Antibody Fv design against a putative pre-16S rRNA nuclease

Target, the putative pre-16S rRNA nuclease from Verrucomicrobiales: MSDWIKAMGMDYGAARIGLAVSDDIGLLAHPLETVSAADPDRAAGRIAELVRERKTEDLVVGLPLHMDGGEGDAVTAVRRFVERLRPLLPAGVRVHERDERHSTRDAMAKLHAAGRTTKNTRKIIDQAAAVEILQGWLDQRAGG

Starting Fv, numbered sequentially along each chain: VH: EVQLVESGGGLVKPGGSLKLSCAASGFNFEYYAMSWVRQTPEKRLEWVAMIQPLIDRKYYPDSVKGRFTISRDNAKNTLYLQMSSLRSEDTAMYYCARLEPGGVFDYWGQGTLVTVSS VL: DIQMTQSPASQSASLGESVTITCLASQTIKKGLAWYQQKPGKSPQLLIYAASNLADGVPSRFSGSGSGTKFSFKISSLQAEDFVSYYCQQVYSLQYTFGGGTKLEIK

In silico complex, binder last:
Amino acid sequence: MSDWIKAMGMDYGAARIGLAVSDDIGLLAHPLETVSAADPDRAAGRIAELVRERKTEDLVVGLPLHMDGGEGDAVTAVRRFVERLRPLLPAGVRVHERDERHSTRDAMAKLHAAGRTTKNTRKIIDQAAAVEILQGWLDQRAGG
Amino acid sequence: EVQLVESGGGLVKPGGSLKLSCAASGFNFEYYAMSWVRQTPEKRLEWVAMIQPLIDRKYYPDSVKGRFTISRDNAKNTLYLQMSSLRSEDTAMYYCARLEPGGVFDYWGQGTLVTVSS
Amino acid sequence: DIQMTQSPASQSASLGESVTITCLASQTIKKGLAWYQQKPGKSPQLLIYAASNLADGVPSRFSGSGSGTKFSFKISSLQAEDFVSYYCQQVYSLQYTFGGGTKLEIK
Repeated sequence: MSDWIKAMGMDYGAARIGLAVSDDIGLLAHPLETVSAADPDRAAGRIAELVRERKTEDLVVGLPLHMDGGEGDAVTAVRRFVERLRPLLPAGVRVHERDERHSTRDAMAKLHAAGRTTKNTRKIIDQAAAVEILQGWLDQRAGG
Repeated sequence: EVQLVESGGGLVKPGGSLKLSCAASGFNFEYYAMSWVRQTPEKRLEWVAMIQPLIDRKYYPDSVKGRFTISRDNAKNTLYLQMSSLRSEDTAMYYCARLEPGGVFDYWGQGTLVTVSS
Repeated sequence: DIQMTQSPASQSASLGESVTITCLASQTIKKGLAWYQQKPGKSPQLLIYAASNLADGVPSRFSGSGSGTKFSFKISSLQAEDFVSYYCQQVYSLQYTFGGGTKLEIK
């Protein structure tokens, strides 16, 4: 049995999916990759490949609730993608949904926009969002 | 080739301030957590500060919290350590280090010496 | 904070011998331990992570073992370049702490 926490964070979007990975002891989240979501089957396949390569045990998925806690089309899209992904994941991988209502996504966009191309900036923002999702989950596990 | 080059060390009196810089090259700087680690004259290694990649989270031990501030400028691939209210026990070689997603410091700079003395 | 007690502080040995260095953690750190080598006038270099895994390019004469609170680092068949300093570090907690170091000297 592993003494490690091997976790991955996912920021799903219709165009792009940002990914983050934990260190082996589960203290810090790091950026991993931005995956195109244009072909959902290819995206799910790539993510499953990364989960397998990194021996991920926990996948943390951002859940874009409305500020009042309601669920809309964005939540439905996230859950539909997760159901497409789930049969491709190794046995025993746990999937967690994490509330994103207080995400710093817009602040991160402003921070990273200076001196970058629009395309490169989008990839960085997606990965930063995934890092925030995963780091929040890791922090909550460590002490609540 | 990964390179980390520290600068800004020097002699300073107790209570003074100093700002260290670390120029990074050979890797995608903004994607890595970065840290400062110091080595005392007694050769003890002490972690001093860490800043996460891409998000605004910074960490310090109690010994420097409130006195030291880590920051980064990703456009310039530069890490900083602003030190204030310096004490004699802050005398050390200060290393810039990269944190790998395994919790370890995989690349270190050559260090810059800070001496706090009356 | 997690205190790391490293022993011995210094050790003499001859070429070709084996040495073992110990680190004790004040509480369980599972396998969250790294070992570093530091040559005179240089910064530390990572040798071992997760208690027992060799970093890329590290010779197989270096090994690490242990879990929980007691950890060992061993150098088999000492080479001339191995007579330098070694440090353990716990990576279990964000309050990263290091052992006090071991200076290995040629007899």

Every structure, and every gain, loss or tie described here, was a computational estimate rather than a measurement.

1. Light-chain Y96F was level with the starting design by the score, so that design remained the template. The tyrosine had only grazed target L28, whereas the phenylalanine packed against target L27. Light-chain L94 meanwhile lost its packing on target L28, so one hydrophobic contact may simply have replaced another.

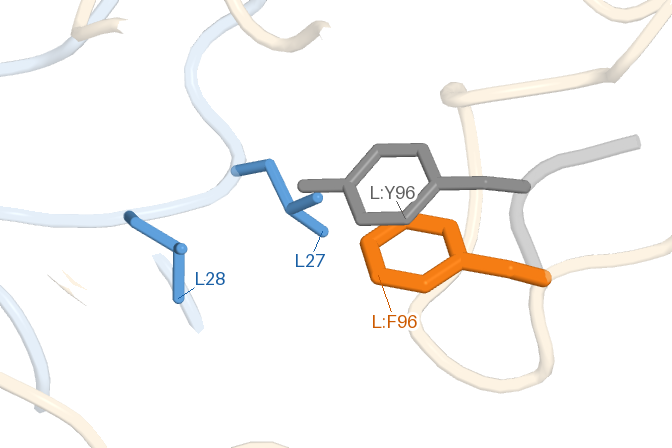
Light-chain Y96F beside target L27 and L28, with the old side chain gray, the new one orange and target residues blue. Each close-up shows one of several predicted models, with close polar atoms joined by dashes; the text counts only contacts that most of the models share.

2. Heavy-chain G102H was superior by the score and became the template. Glycine had scarcely reached target D23 and D24. Histidine lay against D24 and hydrogen-bonded to it, and supplying a polar partner for this acidic loop probably accounted for the gain.

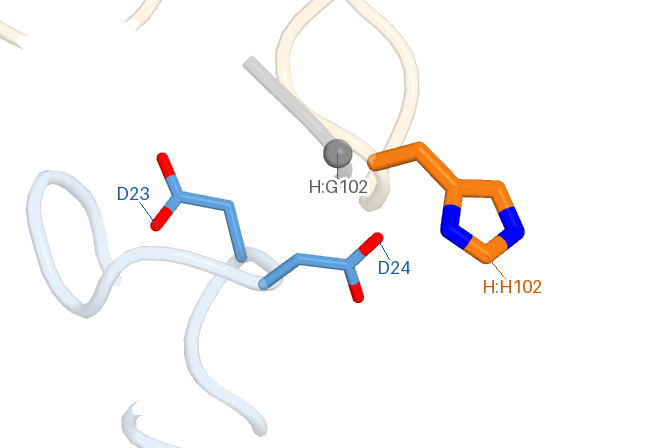
Heavy-chain G102H with target D23 and D24.

3. Light-chain K30R gave a superior candidate, which was carried forward. Lysine had packed against target D3, while arginine only brushed target S2 and D3. The neighboring light-chain K31 gained packing on D3, so the benefit may have been indirect; the arginine's own contacts did not explain it.

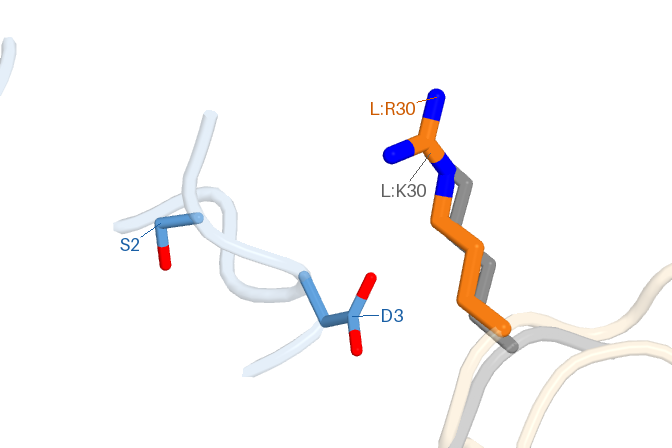
Light-chain K30R with target S2 and D3.

4. Heavy-chain L99T was far inferior to the template by the score. Leucine had made only glancing contact with target L28 and H30, yet with threonine the complex could not be modelled reliably. The smaller, more polar side chain may have removed support for the CDR-H3 loop.

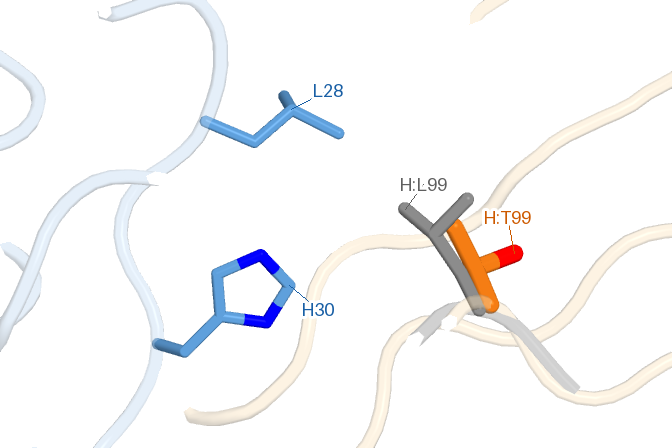
Heavy-chain L99T laid onto the earlier design's pose, with target L28 and H30.

5. Heavy-chain I55L proved inferior and was dropped. Isoleucine had rested on target V131, E132 and Q135. Leucine kept the first two, left Q135 and reached target A107, K110 and A128. Heavy-chain P101 gained a backbone hydrogen bond with target D24, but heavy-chain L54 lost target Q127, light-chain L94 lost target L28, and heavy-chain R57 came near the like-charged target K110. These disturbances plausibly outweighed the new contacts.

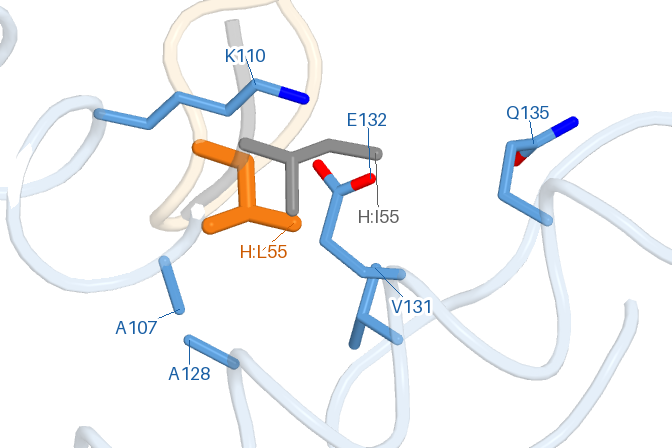
Heavy-chain I55L with target A107, K110, A128, V131, E132 and Q135.

6. With light-chain S93W, the candidate was far inferior by the score. The serine, in CDR-L3, had lightly touched target L27, and the tryptophan variant yielded no dependable binding arrangement. The large indole may not have fitted there.

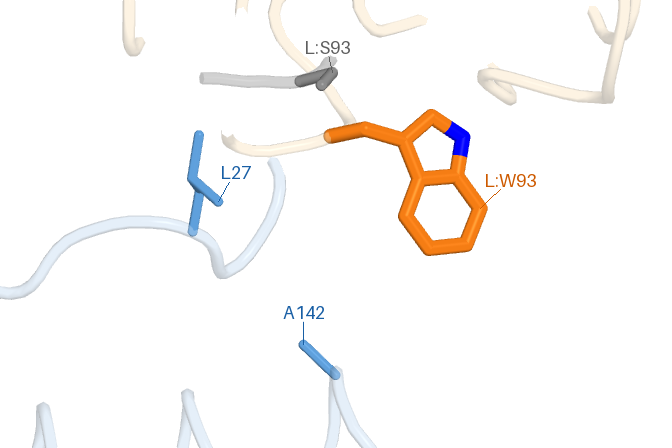
Light-chain S93W with target L27 and A142.

7. Light-chain K31H left the score essentially unchanged and was not adopted. Lysine had packed against target D3, and histidine covered both D3 and target W4. Light-chain Y92 lost its contact with target I25, which perhaps cancelled the addition.

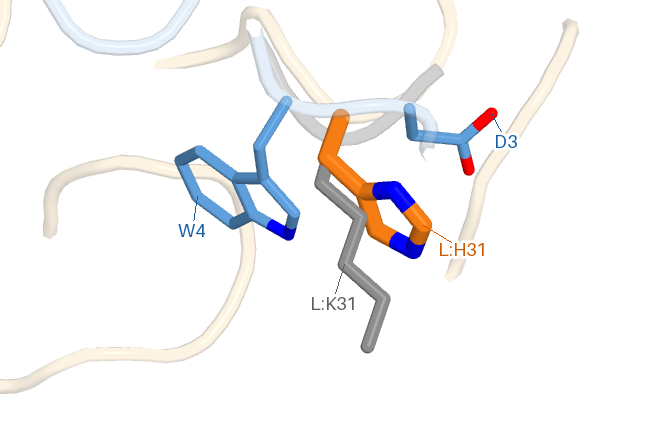
Light-chain K31H with target D3 and W4.

8. Heavy-chain Y59F roughly tied with the template, which was retained. Both rings lay against target L28, suggesting that the tyrosine hydroxyl contributed little at this hydrophobic spot.

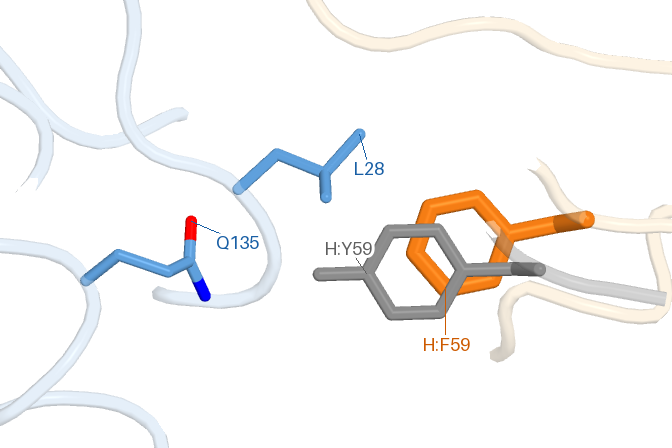
Heavy-chain Y59F with target L28 and Q135.

9. Heavy-chain H102S was inferior by the score, so histidine stayed. The hydrogen bond and packing with target D24 gave way to faint contact with target D23 and D24, much as with the original glycine. Serine can donate a hydrogen bond, but it was apparently too short to do so here.

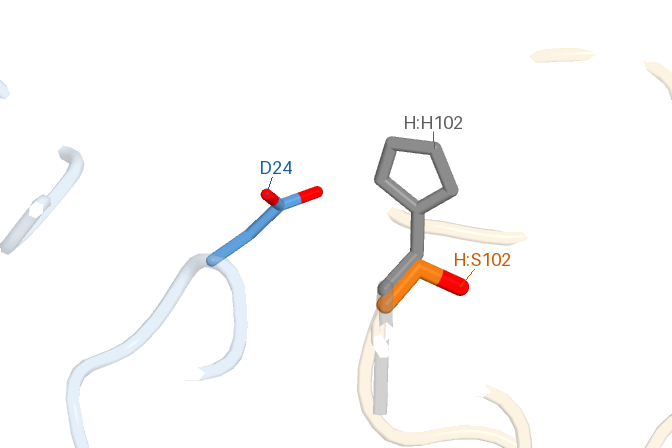
Heavy-chain H102S with target D24.

10. Heavy-chain Y59I + light-chain G32L came out inferior, and neither change was kept. Isoleucine gave up the tyrosine's packing on target L28 and found no stable replacement. Leucine packed against target I25, which glycine had hardly reached. Hydrogen bonds appeared from heavy-chain Y31 to target Q127 and between the backbones of heavy-chain P101 and target D24. However, packing was lost between heavy-chain P101 and target H30, light-chain K31 and target D3, and light-chain Y92 and target I25. The decline could not be assigned to either change alone.

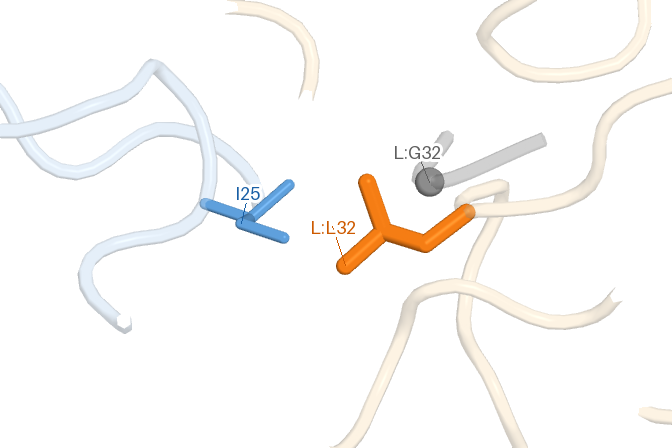
Light-chain G32L with target I25.

11. Heavy-chain Y31L was superior by the score and entered the template. Tyrosine had packed against target P31 and I124, while leucine kept only P31. A compact aliphatic side chain may have suited the proline ring, although the contacts alone did not explain the improvement.

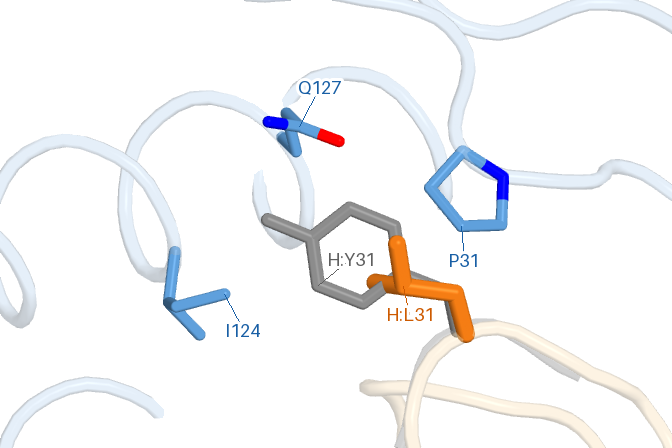
Heavy-chain Y31L with target P31, I124 and Q127.

12. Light-chain V91S produced an inferior candidate and was set aside. Valine had skimmed target L27, and serine was similarly peripheral to target I25 and L27. The contacts offered no clear cause; valine's hydrophobic bulk may have helped to shape CDR-L3.

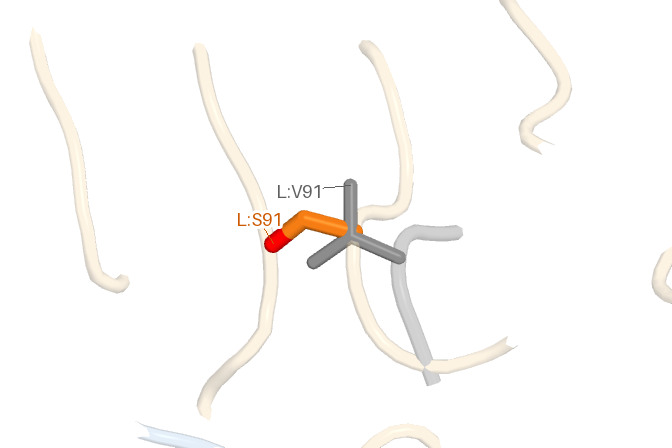
Light-chain V91S, with no target residue near enough to be drawn.

13. For heavy-chain L54E, the result was far inferior by the score. Leucine had nestled among target P31, H112, Q127 and A128, with its backbone hydrogen-bonded to H112. The glutamate variant could not be placed on the target with confidence. The likely reason was the cost of burying a charge where a hydrophobic side chain had fitted.

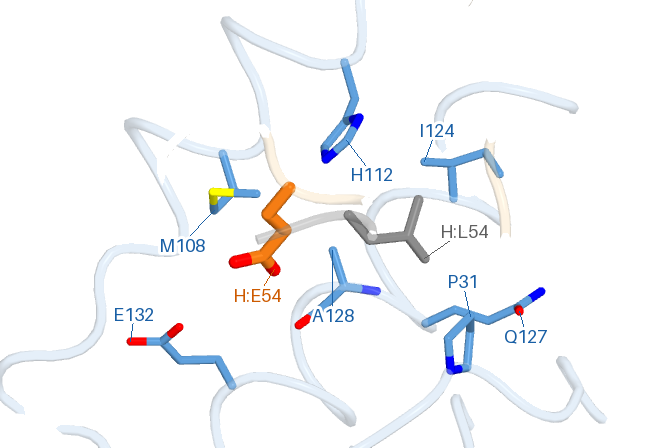
Heavy-chain L54E laid onto the earlier design's pose, with target residues including P31, H112, Q127 and A128.

14. Heavy-chain P53A + P101I was superior, and the template took both changes. Alanine preserved the first proline's packing on target P31, and isoleucine preserved the second's on target H30. Heavy-chain R57 also recovered a salt bridge to target E132 that had been present in the starting design. Removing the prolines may have let the loops settle more favorably, but neither change was tested separately.

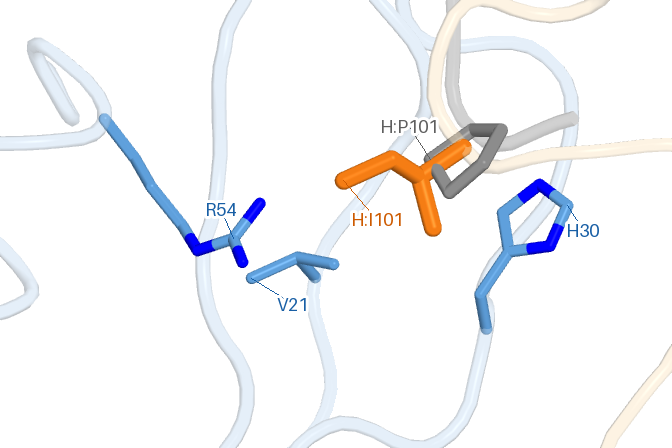
Heavy-chain P101I with target V21, H30 and R54.

15. Heavy-chain G103L was about equal to the template by the score and was not carried forward. Glycine had just brushed target D23, whereas leucine packed against target D23, I25, L27 and L28, and heavy-chain I101 gained target V21. In exchange, heavy-chain R57 lost its salt bridge to target E132 and its packing on target Q135, and heavy-chain H102 lost its hydrogen bond to target D24. These losses seemingly offset the broader packing.

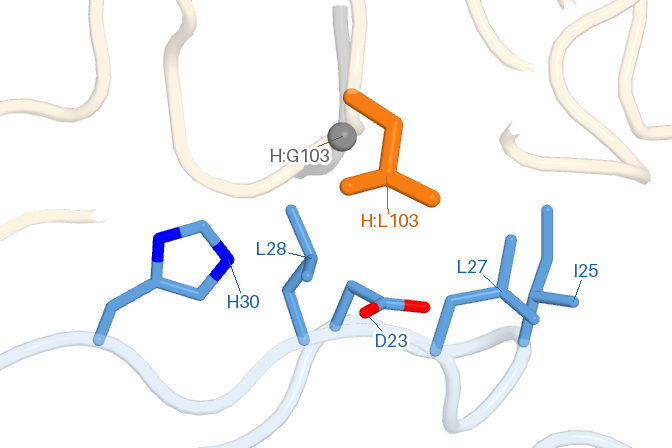
Heavy-chain G103L with target D23, I25, L27, L28 and H30.

16. Heavy-chain E30L + I55L was inferior by the score, leaving the template as it was. At position 30, leucine kept the packing on target I124 but could not form glutamate's salt bridge to target R116. At position 55, leucine held target V131 and E132 but again lost target Q135. Because I55L had been inferior by itself on an earlier template, the cost of losing the salt bridge remained uncertain.

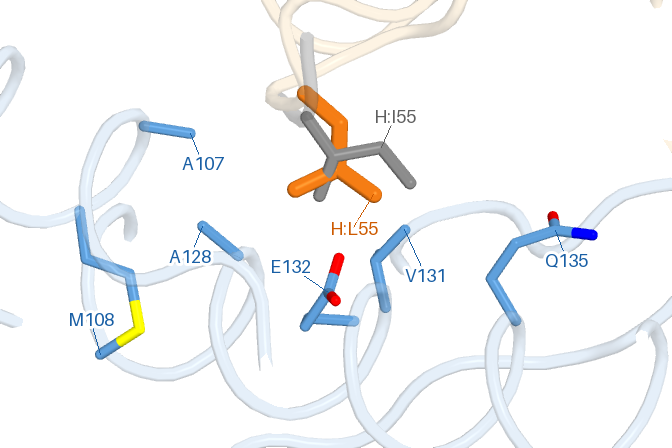
Heavy-chain I55L with target A107, M108, A128, V131, E132 and Q135.

The best design was candidate 14, which carried heavy-chain Y31L + P53A + P101I + G102H and light-chain K30R. It was far superior to the starting design by the score, and its interface was predicted with confidence.

Final Fv: VH: EVQLVESGGGLVKPGGSLKLSCAASGFNFELYAMSWVRQTPEKRLEWVAMIQALIDRKYYPDSVKGRFTISRDNAKNTLYLQMSSLRSEDTAMYYCARLEIHGVFDYWGQGTLVTVSS VL: DIQMTQSPASQSASLGESVTITCLASQTIRKGLAWYQQKPGKSPQLLIYAASNLADGVPSRFSGSGSGTKFSFKISSLQAEDFVSYYCQQVYSLQYTFGGGTKLEIK

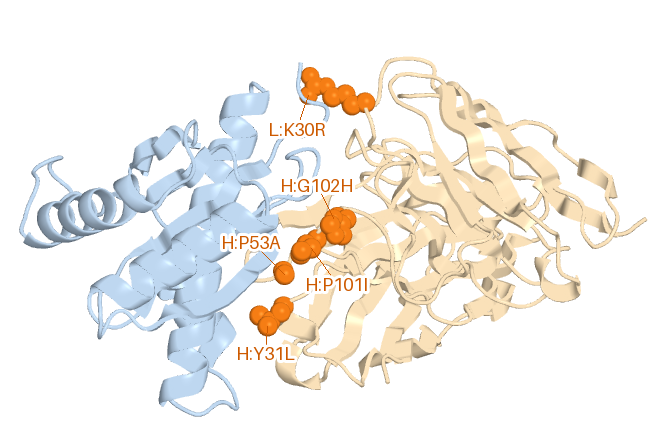
The whole final complex, with the target pale blue, the binder pale orange and side chains that differ from the start as orange spheres.

Against this target, the predictions favored a hydrophobic CDR-H2 center with polar contacts around it. Heavy-chain L54 sat among target P31, H112, Q127 and A128, and isoleucine was preferred to leucine at heavy-chain 55, against target V131, E132 and Q135. Heavy-chain Q52 hydrogen-bonded to target Q135 and the A29 backbone, heavy-chain R57 paired with target E132 and D139, and heavy-chain E30 paired with target R116, although none of these polar residues was changed in isolation.

At target D24, the predictions preferred histidine at heavy-chain 102, long enough to pack and hydrogen-bond, over glycine or serine. At target P31 and H30 they favored aliphatic side chains: leucine at heavy-chain 31 and, as a pair, alanine at 53 and isoleucine at 101. The hydrophobic target residues I25, L27 and L28 were covered by heavy-chain M50 and Y59 and light-chain Y92, L94 and Y96, with phenylalanine serving about equally at 59 or 96. Near target D3, arginine was preferred to lysine at light-chain 30.

The predictions most strongly disfavored an acidic side chain at heavy-chain 54, threonine at heavy-chain 99 and tryptophan at light-chain 93, and they also disfavored serine at light-chain 91. The last three positions had little contact with the target, so sparse contact did not mark a position as free to change. Added packing tended to bring no predicted benefit when it displaced existing interactions.